Antibody Fv variants against Rho GTPase-activating protein gacY

Target, gacY from Dictyostelium discoideum: APLEDVINRPDNPGEIPVLFEKGIAYLSRRGLQVEGLFRLSGANSQIKSLRQGFDQGEDVDLEDVEDVHTVAGLLKLYLRELPSPLFPFDLYSSFIEISKGEQTKPQKVESLKLLLSLLPPANKALSKHLFKFLGKVIENSSVNKMNSVNLSIVFAPNLLKDKEGNVMDAVADAQFVNQVVQLILDNINILF

Starting Fv, with heavy (HC) and light (LC) chains each numbered sequentially: VH: QVQLVQSGAEVKKPGSSVKVSCKASGYIFSVYAMNWVRQAPGQGLEWIGYIYPIMGEANYNAKFQGRVTITVDKSTTTAYMELSSLRSEDTAVYFCARGPYGDTYSGPFDYWGQGTTVTVSS VL: DIQMTQSPSSLSASVGDRVTITCKASQDIEQWVAWYQQKPGKAPKFLIYAASSRQSGVPDRFSGSGSGTDFTLTISSLQPEDFATYFCQQYDRYPYTFGQGTKLEIK

In silico complex, binder last:
Amino acid sequence: APLEDVINRPDNPGEIPVLFEKGIAYLSRRGLQVEGLFRLSGANSQIKSLRQGFDQGEDVDLEDVEDVHTVAGLLKLYLRELPSPLFPFDLYSSFIEISKGEQTKPQKVESLKLLLSLLPPANKALSKHLFKFLGKVIENSSVNKMNSVNLSIVFAPNLLKDKEGNVMDAVADAQFVNQVVQLILDNINILF
Amino acid sequence: QVQLVQSGAEVKKPGSSVKVSCKASGYIFSVYAMNWVRQAPGQGLEWIGYIYPIMGEANYNAKFQGRVTITVDKSTTTAYMELSSLRSEDTAVYFCARGPYGDTYSGPFDYWGQGTTVTVSS
Amino acid sequence: DIQMTQSPSSLSASVGDRVTITCKASQDIEQWVAWYQQKPGKAPKFLIYAASSRQSGVPDRFSGSGSGTDFTLTISSLQPEDFATYFCQQYDRYPYTFGQGTKLEIK
């Protein structure tokens, strides 16, 4: 379902999907010190089962999930399966142009600030919650081994994609997608 | 077009080490997982581990933990697998195989190298 | 670790035949199965992912099905180039594991 539809459901009281709210809460308590958070994978079948529970409006309790990587994978799967990515299709070329440009990093950050301000309200809210949480992951990188470079690699394909992209085909702009996400991760306090 | 070209056949004695190379071309090397898989004569396929080149960190099947090292050289777009303390049961064809873009899927392998035969005999 | 058990281990068939190869997982892995074709002395060739999705360039005569623990690769009308060994692979969780293979021979 589109992000805007999910946040407007009666069973979704907050400004972000309940799946994300519960997932961030879980990982804040149990994941920040776990090596390889968001890089290591839980079982695809368990992740999909949890996703289906949330999609059906069930009151899914993540407390029973023992594998932290399953909850991390759930958040990544949700982002990947959005009909329109968190950073929408119509802004994709604008994000890539920032990465490809020869401007200085401060100039690129200014452009990102403007571009992020153009996100729809639901996308803006989810982005803020996600990236503020990822900032906490980065603050713990000495233990969890997940710095902005590592996180950009694992999140970029879930945040930005070309409308015609598919999982088994080569992504023509892969390096630029990774670079722009890394730039966002390096500047969370300024951008959110 | 994607190509994975591996180093040539090796004959080794028990207790020694072997290092197999896999030269990648035709795609952005740094952002696709590189896996290693082996096949003993007349046997099935066995996954050894993988590396994401841009991160430089490898993950191994526990069966091989402590004997295998997977590395990359991004400047030559080449992956390496080194297996130490070789035994006769390590005789196999060793393949490199490309995984999906990023790590969102722990996915299947869409392109494979031609294989490197490693023979361990006394 | 998840065991993948293929059957039969070998079979003989003629050009034009319909052939079915099965693969059983020791645990529920939903759709997370791939199929590969391997000819002697060659690397495996990727055919099917997510149990039923054909990779680009794979002929329509190859199809996959199944979910949970039971999976099937079907070749609807064998061609001379299809005589090979076929492997299933689960990629639901690490370590990735393969079936032992099914050798498809000309009758």

All structures and binding outcomes described here are computed predictions, not measurements.

1. The candidate HC V31H/LC D92Q is a poorer predicted binder than the starting Fv, which remains the template. In the template, HC V31 only grazes target A174 and N178, whereas LC D92 lies against target A43, N44 and S45 and hydrogen-bonds to the latter two. Glutamine is longer and neutral, and may fit that network less well. The candidate has no reliable pose, so neither mutation can be singled out.

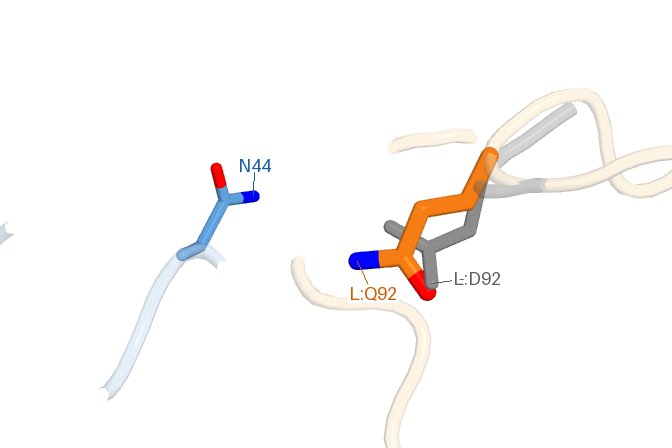
LC D92Q near target N44, with the old binder laid onto the new pose (old side chain gray, new orange, target blue). Only one of the repeated predictions is pictured each time, with dashes for its possible hydrogen bonds; the description keeps to bonds found in a majority of the models.

2. HC V31F/Y101S is predicted to destabilize the complex and is set aside. The ring of HC Y101 rests on target P157 and A174, and the residue hydrogen-bonds to target N178. Serine keeps a hydroxyl but lacks the ring's surface and reach, a plausible cost. The new contacts are uncertain, and HC F31 may also contribute.

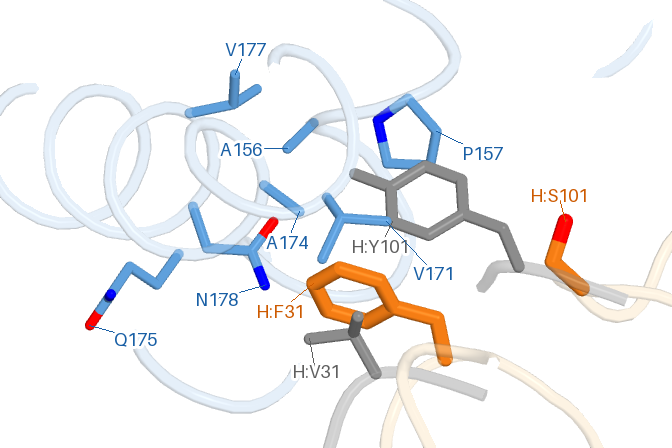
HC V31F/Y101S with target A156, P157, V171, A174, Q175, V177 and N178.

3. HC V31Y/Y105W is expected to enhance affinity and becomes the template. HC Y31 packs against target A174 and N178, helical residues that valine scarcely reaches. HC W105 gives up the tyrosine's packing on target R80 and only brushes target R39, while HC E57 gains packing on that same R39. Fuller coverage of the helix may explain the gain, although the mutations are not tested separately.

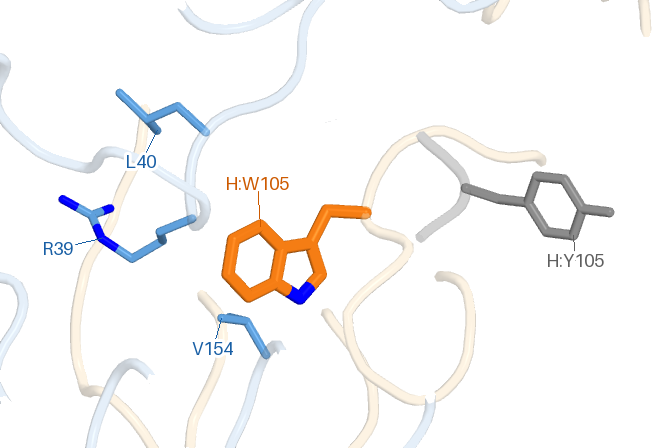
HC Y105W with target R39, L40 and V154, the old binder superimposed on the new pose.

4. For LC W32S/D92I, the predicted effect is strongly negative, and the template stands. LC W32 covers target N44 and S45, whose backbone also hydrogen-bonds to LC D92. Aspartate suits such a site at the start of a helix, where amide groups are typically exposed. No dependable pose emerges, but an isoleucine side chain cannot accept those bonds, and serine presumably removes much of the aromatic cover.

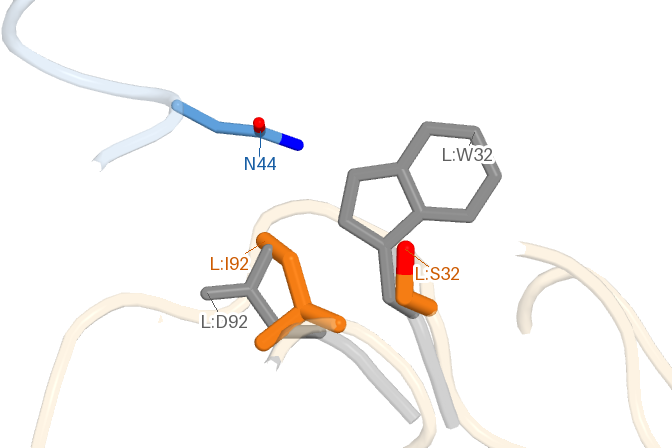
LC W32S/D92I near target N44, with the old binder laid onto the new pose.

5. HC D103K/LC W32F is a far poorer predicted binder and is dropped. HC D103 forms salt bridges with target K76 and R80 and contacts target V154. Lysine would bring a positive charge to this basic patch, making repulsion a likely cause. Phenylalanine also offers target N44 and S45 a smaller ring, but the candidate cannot be placed well enough to judge either change.

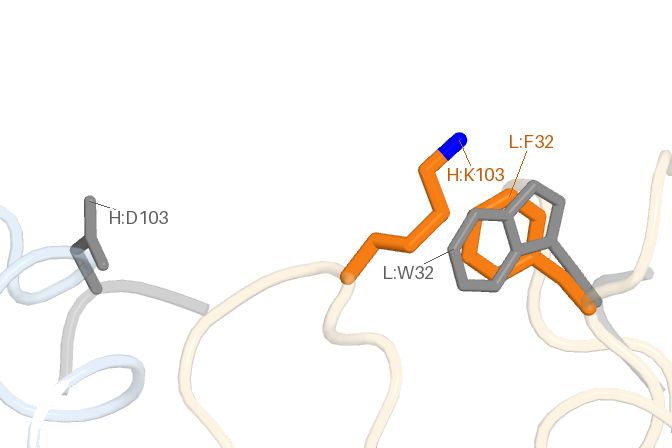
HC D103K/LC W32F, with the old binder superimposed on the new pose.

6. HC Y31L/W105Y is expected to reduce affinity, so the template keeps both residues. Leucine replaces the ring that lies on target A174 and N178, and HC 105, in light contact with target R39, reverts to tyrosine. The resulting geometry is uncertain. The outcome supports the pair from candidate 3 without showing which member matters more.

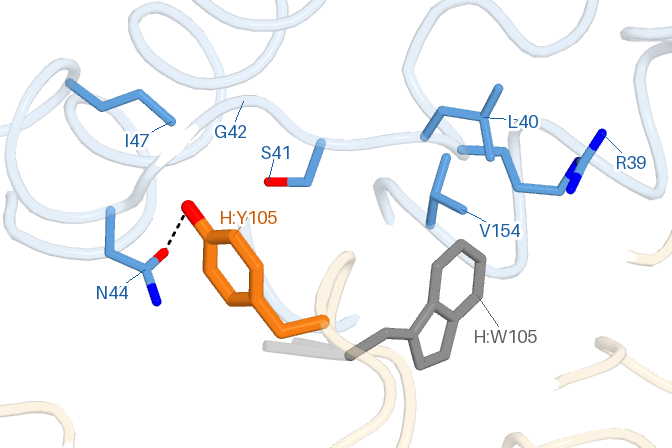
HC W105Y with target R39, L40, S41, G42, N44, I47 and V154.

7. HC M55Q/D103P is predicted to destabilize the complex greatly and is not retained. HC M55 lies against target R39 and I153, and the more polar glutamine may suit that isoleucine poorly. Proline removes the charge that pairs HC D103 with target K76 and R80, and it constrains the CDR-H3 backbone. With no trustworthy pose, both explanations remain inferences.

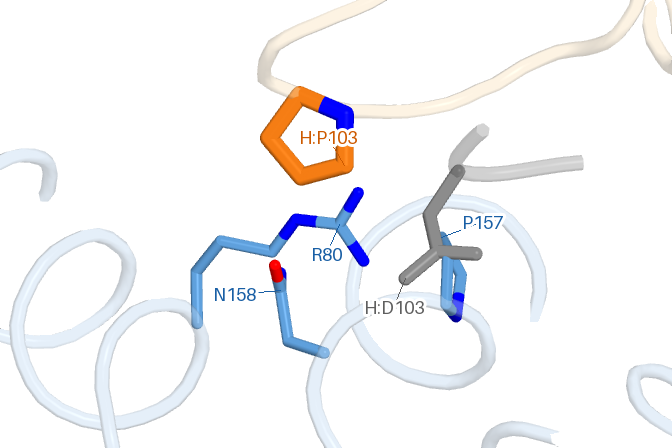
HC D103P with target R80, P157 and N158, the old binder laid onto the new pose.

8. LC E30S/W32Y is a better predicted binder and becomes the template. LC S30 keeps the glutamate's contact with target S45 and adds a hydrogen bond to target K48. LC Y32 covers target N44 and S45 as tryptophan does, while HC I28 loses its packing on target V171. The new bond may underlie the gain, suggesting that a well-placed hydroxyl can serve a lysine better than an unpaired carboxylate.

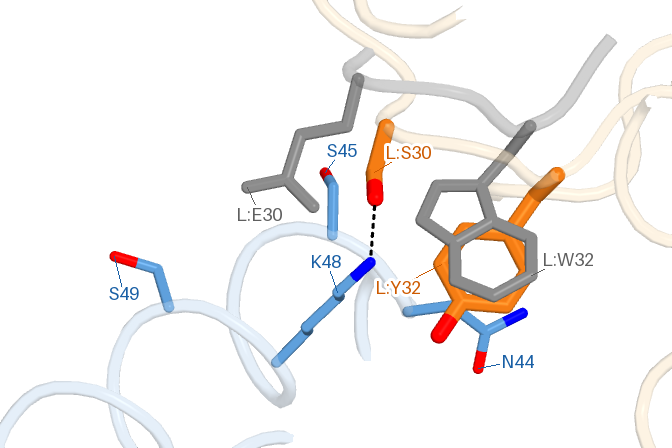
LC E30S/W32Y with target N44, S45, K48 and S49.

9. The predicted effect of LC Y32S/R93L is slightly negative, and the template is unchanged. LC S32 hardly reaches target N44 and no longer packs on target S45. LC L93 still rests on target A43 but lacks the arginine's hydrogen bond to target S45. Contacts gained elsewhere may soften these losses: HC I28 meets target A174 and Q175, and HC Y32 hydrogen-bonds to the backbone of target V171.

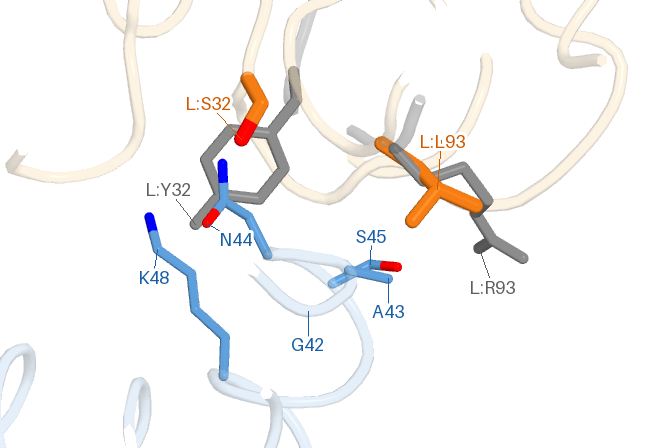
LC Y32S/R93L with target G42, A43, N44, S45 and K48.

10. HC G102W/LC D92S is expected to reduce affinity sharply and is discarded. HC G102 has no persistent target contact, whereas LC D92 hydrogen-bonds to target N44 and S45, a network that the shorter, neutral serine may not sustain. This agrees with the earlier replacements of that aspartate. However, the candidate's placement is unreliable, and the tryptophan could carry its own cost.

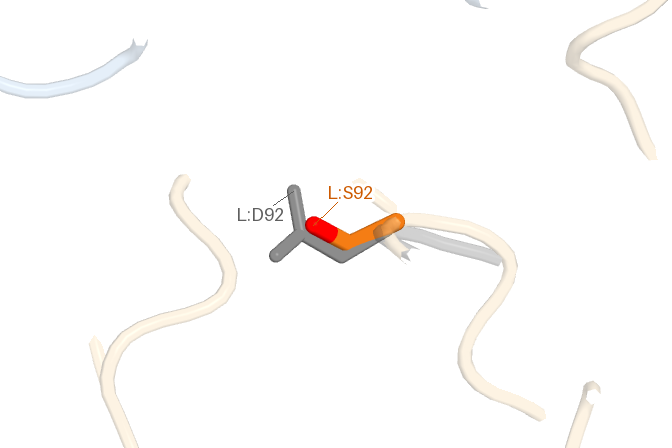
LC D92S, with the old binder superimposed on the new pose.

11. HC M55F/G102Y is predicted to stabilize the complex greatly and becomes the template. HC F55 keeps the methionine's contacts with target R39, N150 and I153 and extends to target V154. Unlike glycine, HC Y102 packs against target I153 and P157 and hydrogen-bonds to target N178. The neighbors adjust: HC Y101 leaves target P157 and A174, HC Y31 trades target Q175 for V171, HC I28 regains target V171, and the HC D103 backbone bonds to target R80. Together, the new rings appear to cover a largely nonpolar helical surface more completely.

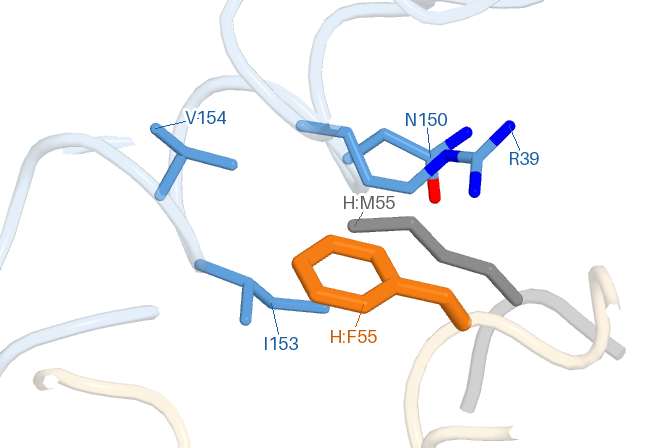
HC M55F with target R39, N150, I153 and V154.

12. HC I28S/LC Y94Q leaves predicted affinity about the same and is not carried forward. Serine still contacts target V171, while glutamine only skims target S41, on which the tyrosine packs. HC E57 gains a salt bridge to target R39, and LC S30 loses its bond to target K48. These changes may offset one another, and neither large side chain appears essential.

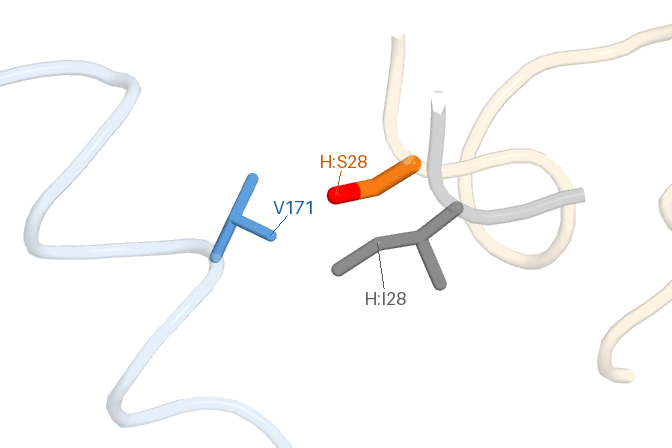
HC I28S with target V171.

13. HC Y50M/LC Y32N is a slightly poorer predicted binder, so the template stays. HC 50 loses only a marginal contact with target L40. LC N32 just grazes target N44 and S45, where tyrosine packs on the former. LC D92 gains packing on target N44, but the LC Y91 backbone loses its bond there. HC I28 and Y102 also lose contact with target V171 and P157, respectively. This general loosening may explain the small decline.

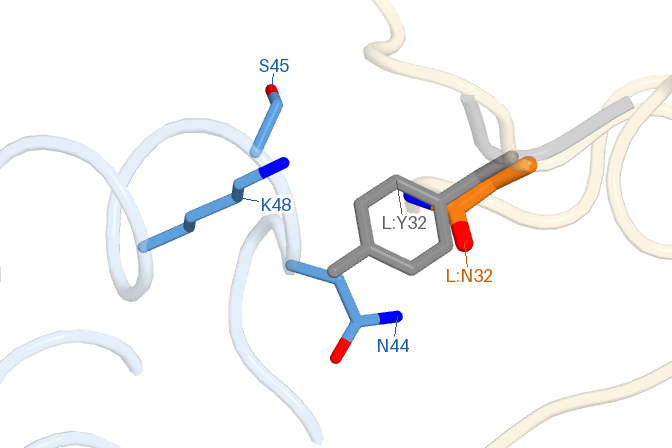
LC Y32N with target N44, S45 and K48.

14. For HC E57W/LC Y32E, the predicted effect is negative, and the template is kept. Tryptophan removes a like charge near target E35, retains contact with target R39 and reaches target K145 and M146. LC E32 contacts and hydrogen-bonds to target N44 and forms a salt bridge with target K48, which loses its bond to LC S30. HC W105 gains packing on target N44 and I47. These mostly favorable-looking contacts do not explain the result.

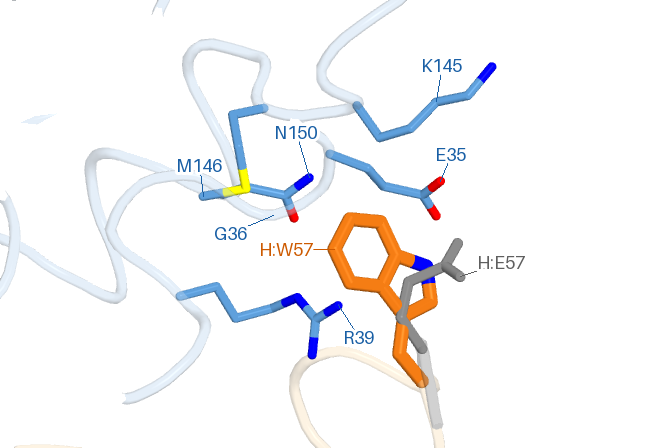
HC E57W with target E35, G36, R39, K145, M146 and N150.

The best design is candidate 11, a far better predicted binder than the starting Fv, with a confidently modelled interface. It carries HC V31Y/M55F/G102Y/Y105W and LC E30S/W32Y.

Its sequence: VH: QVQLVQSGAEVKKPGSSVKVSCKASGYIFSYYAMNWVRQAPGQGLEWIGYIYPIFGEANYNAKFQGRVTITVDKSTTTAYMELSSLRSEDTAVYFCARGPYYDTWSGPFDYWGQGTTVTVSS VL: DIQMTQSPSSLSASVGDRVTITCKASQDISQYVAWYQQKPGKAPKFLIYAASSRQSGVPDRFSGSGSGTDFTLTISSLQPEDFATYFCQQYDRYPYTFGQGTKLEIK

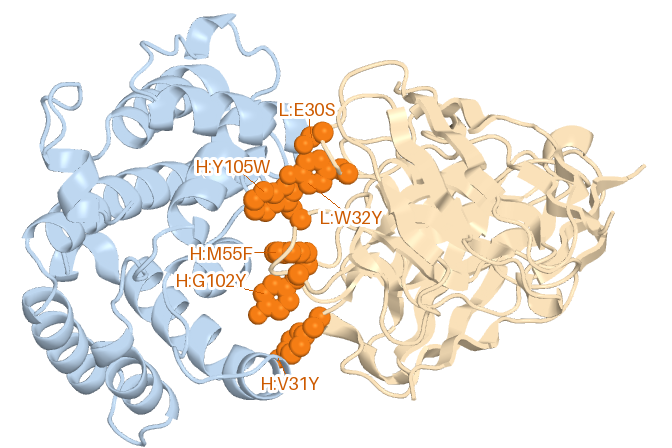
The whole final complex, with the target pale blue, the binder pale orange and side chains that differ from the start as orange spheres.

On the heavy chain, the predictions favor aromatic side chains against the target's helices. HC F55 and Y102, alongside HC I54, cover the surface around target I153, V154 and P157, and the tyrosine also bonds to target N178. HC Y31 and Y101 meet target V171. In the final model, HC W105 lies against target S41, K76, L77 and R80 and hydrogen-bonds to target N44. Aspartate is favored at HC 103, near the basic patch, although its final contacts are a backbone bond to target R80 and packing on target P157.

On the light chain, they favor polar partners for target N44, S45 and K48: aspartate at LC 92, serine at LC 30 and, less decisively, arginine at LC 93, with tyrosine at LC 32 as cover.

The predictions disfavor replacing LC D92, putting lysine or proline at HC 103, shortening HC Y101 to serine, or exchanging the LC 32 ring for a smaller polar or acidic side chain. Because every candidate carries paired mutations, each single-position preference remains an inference.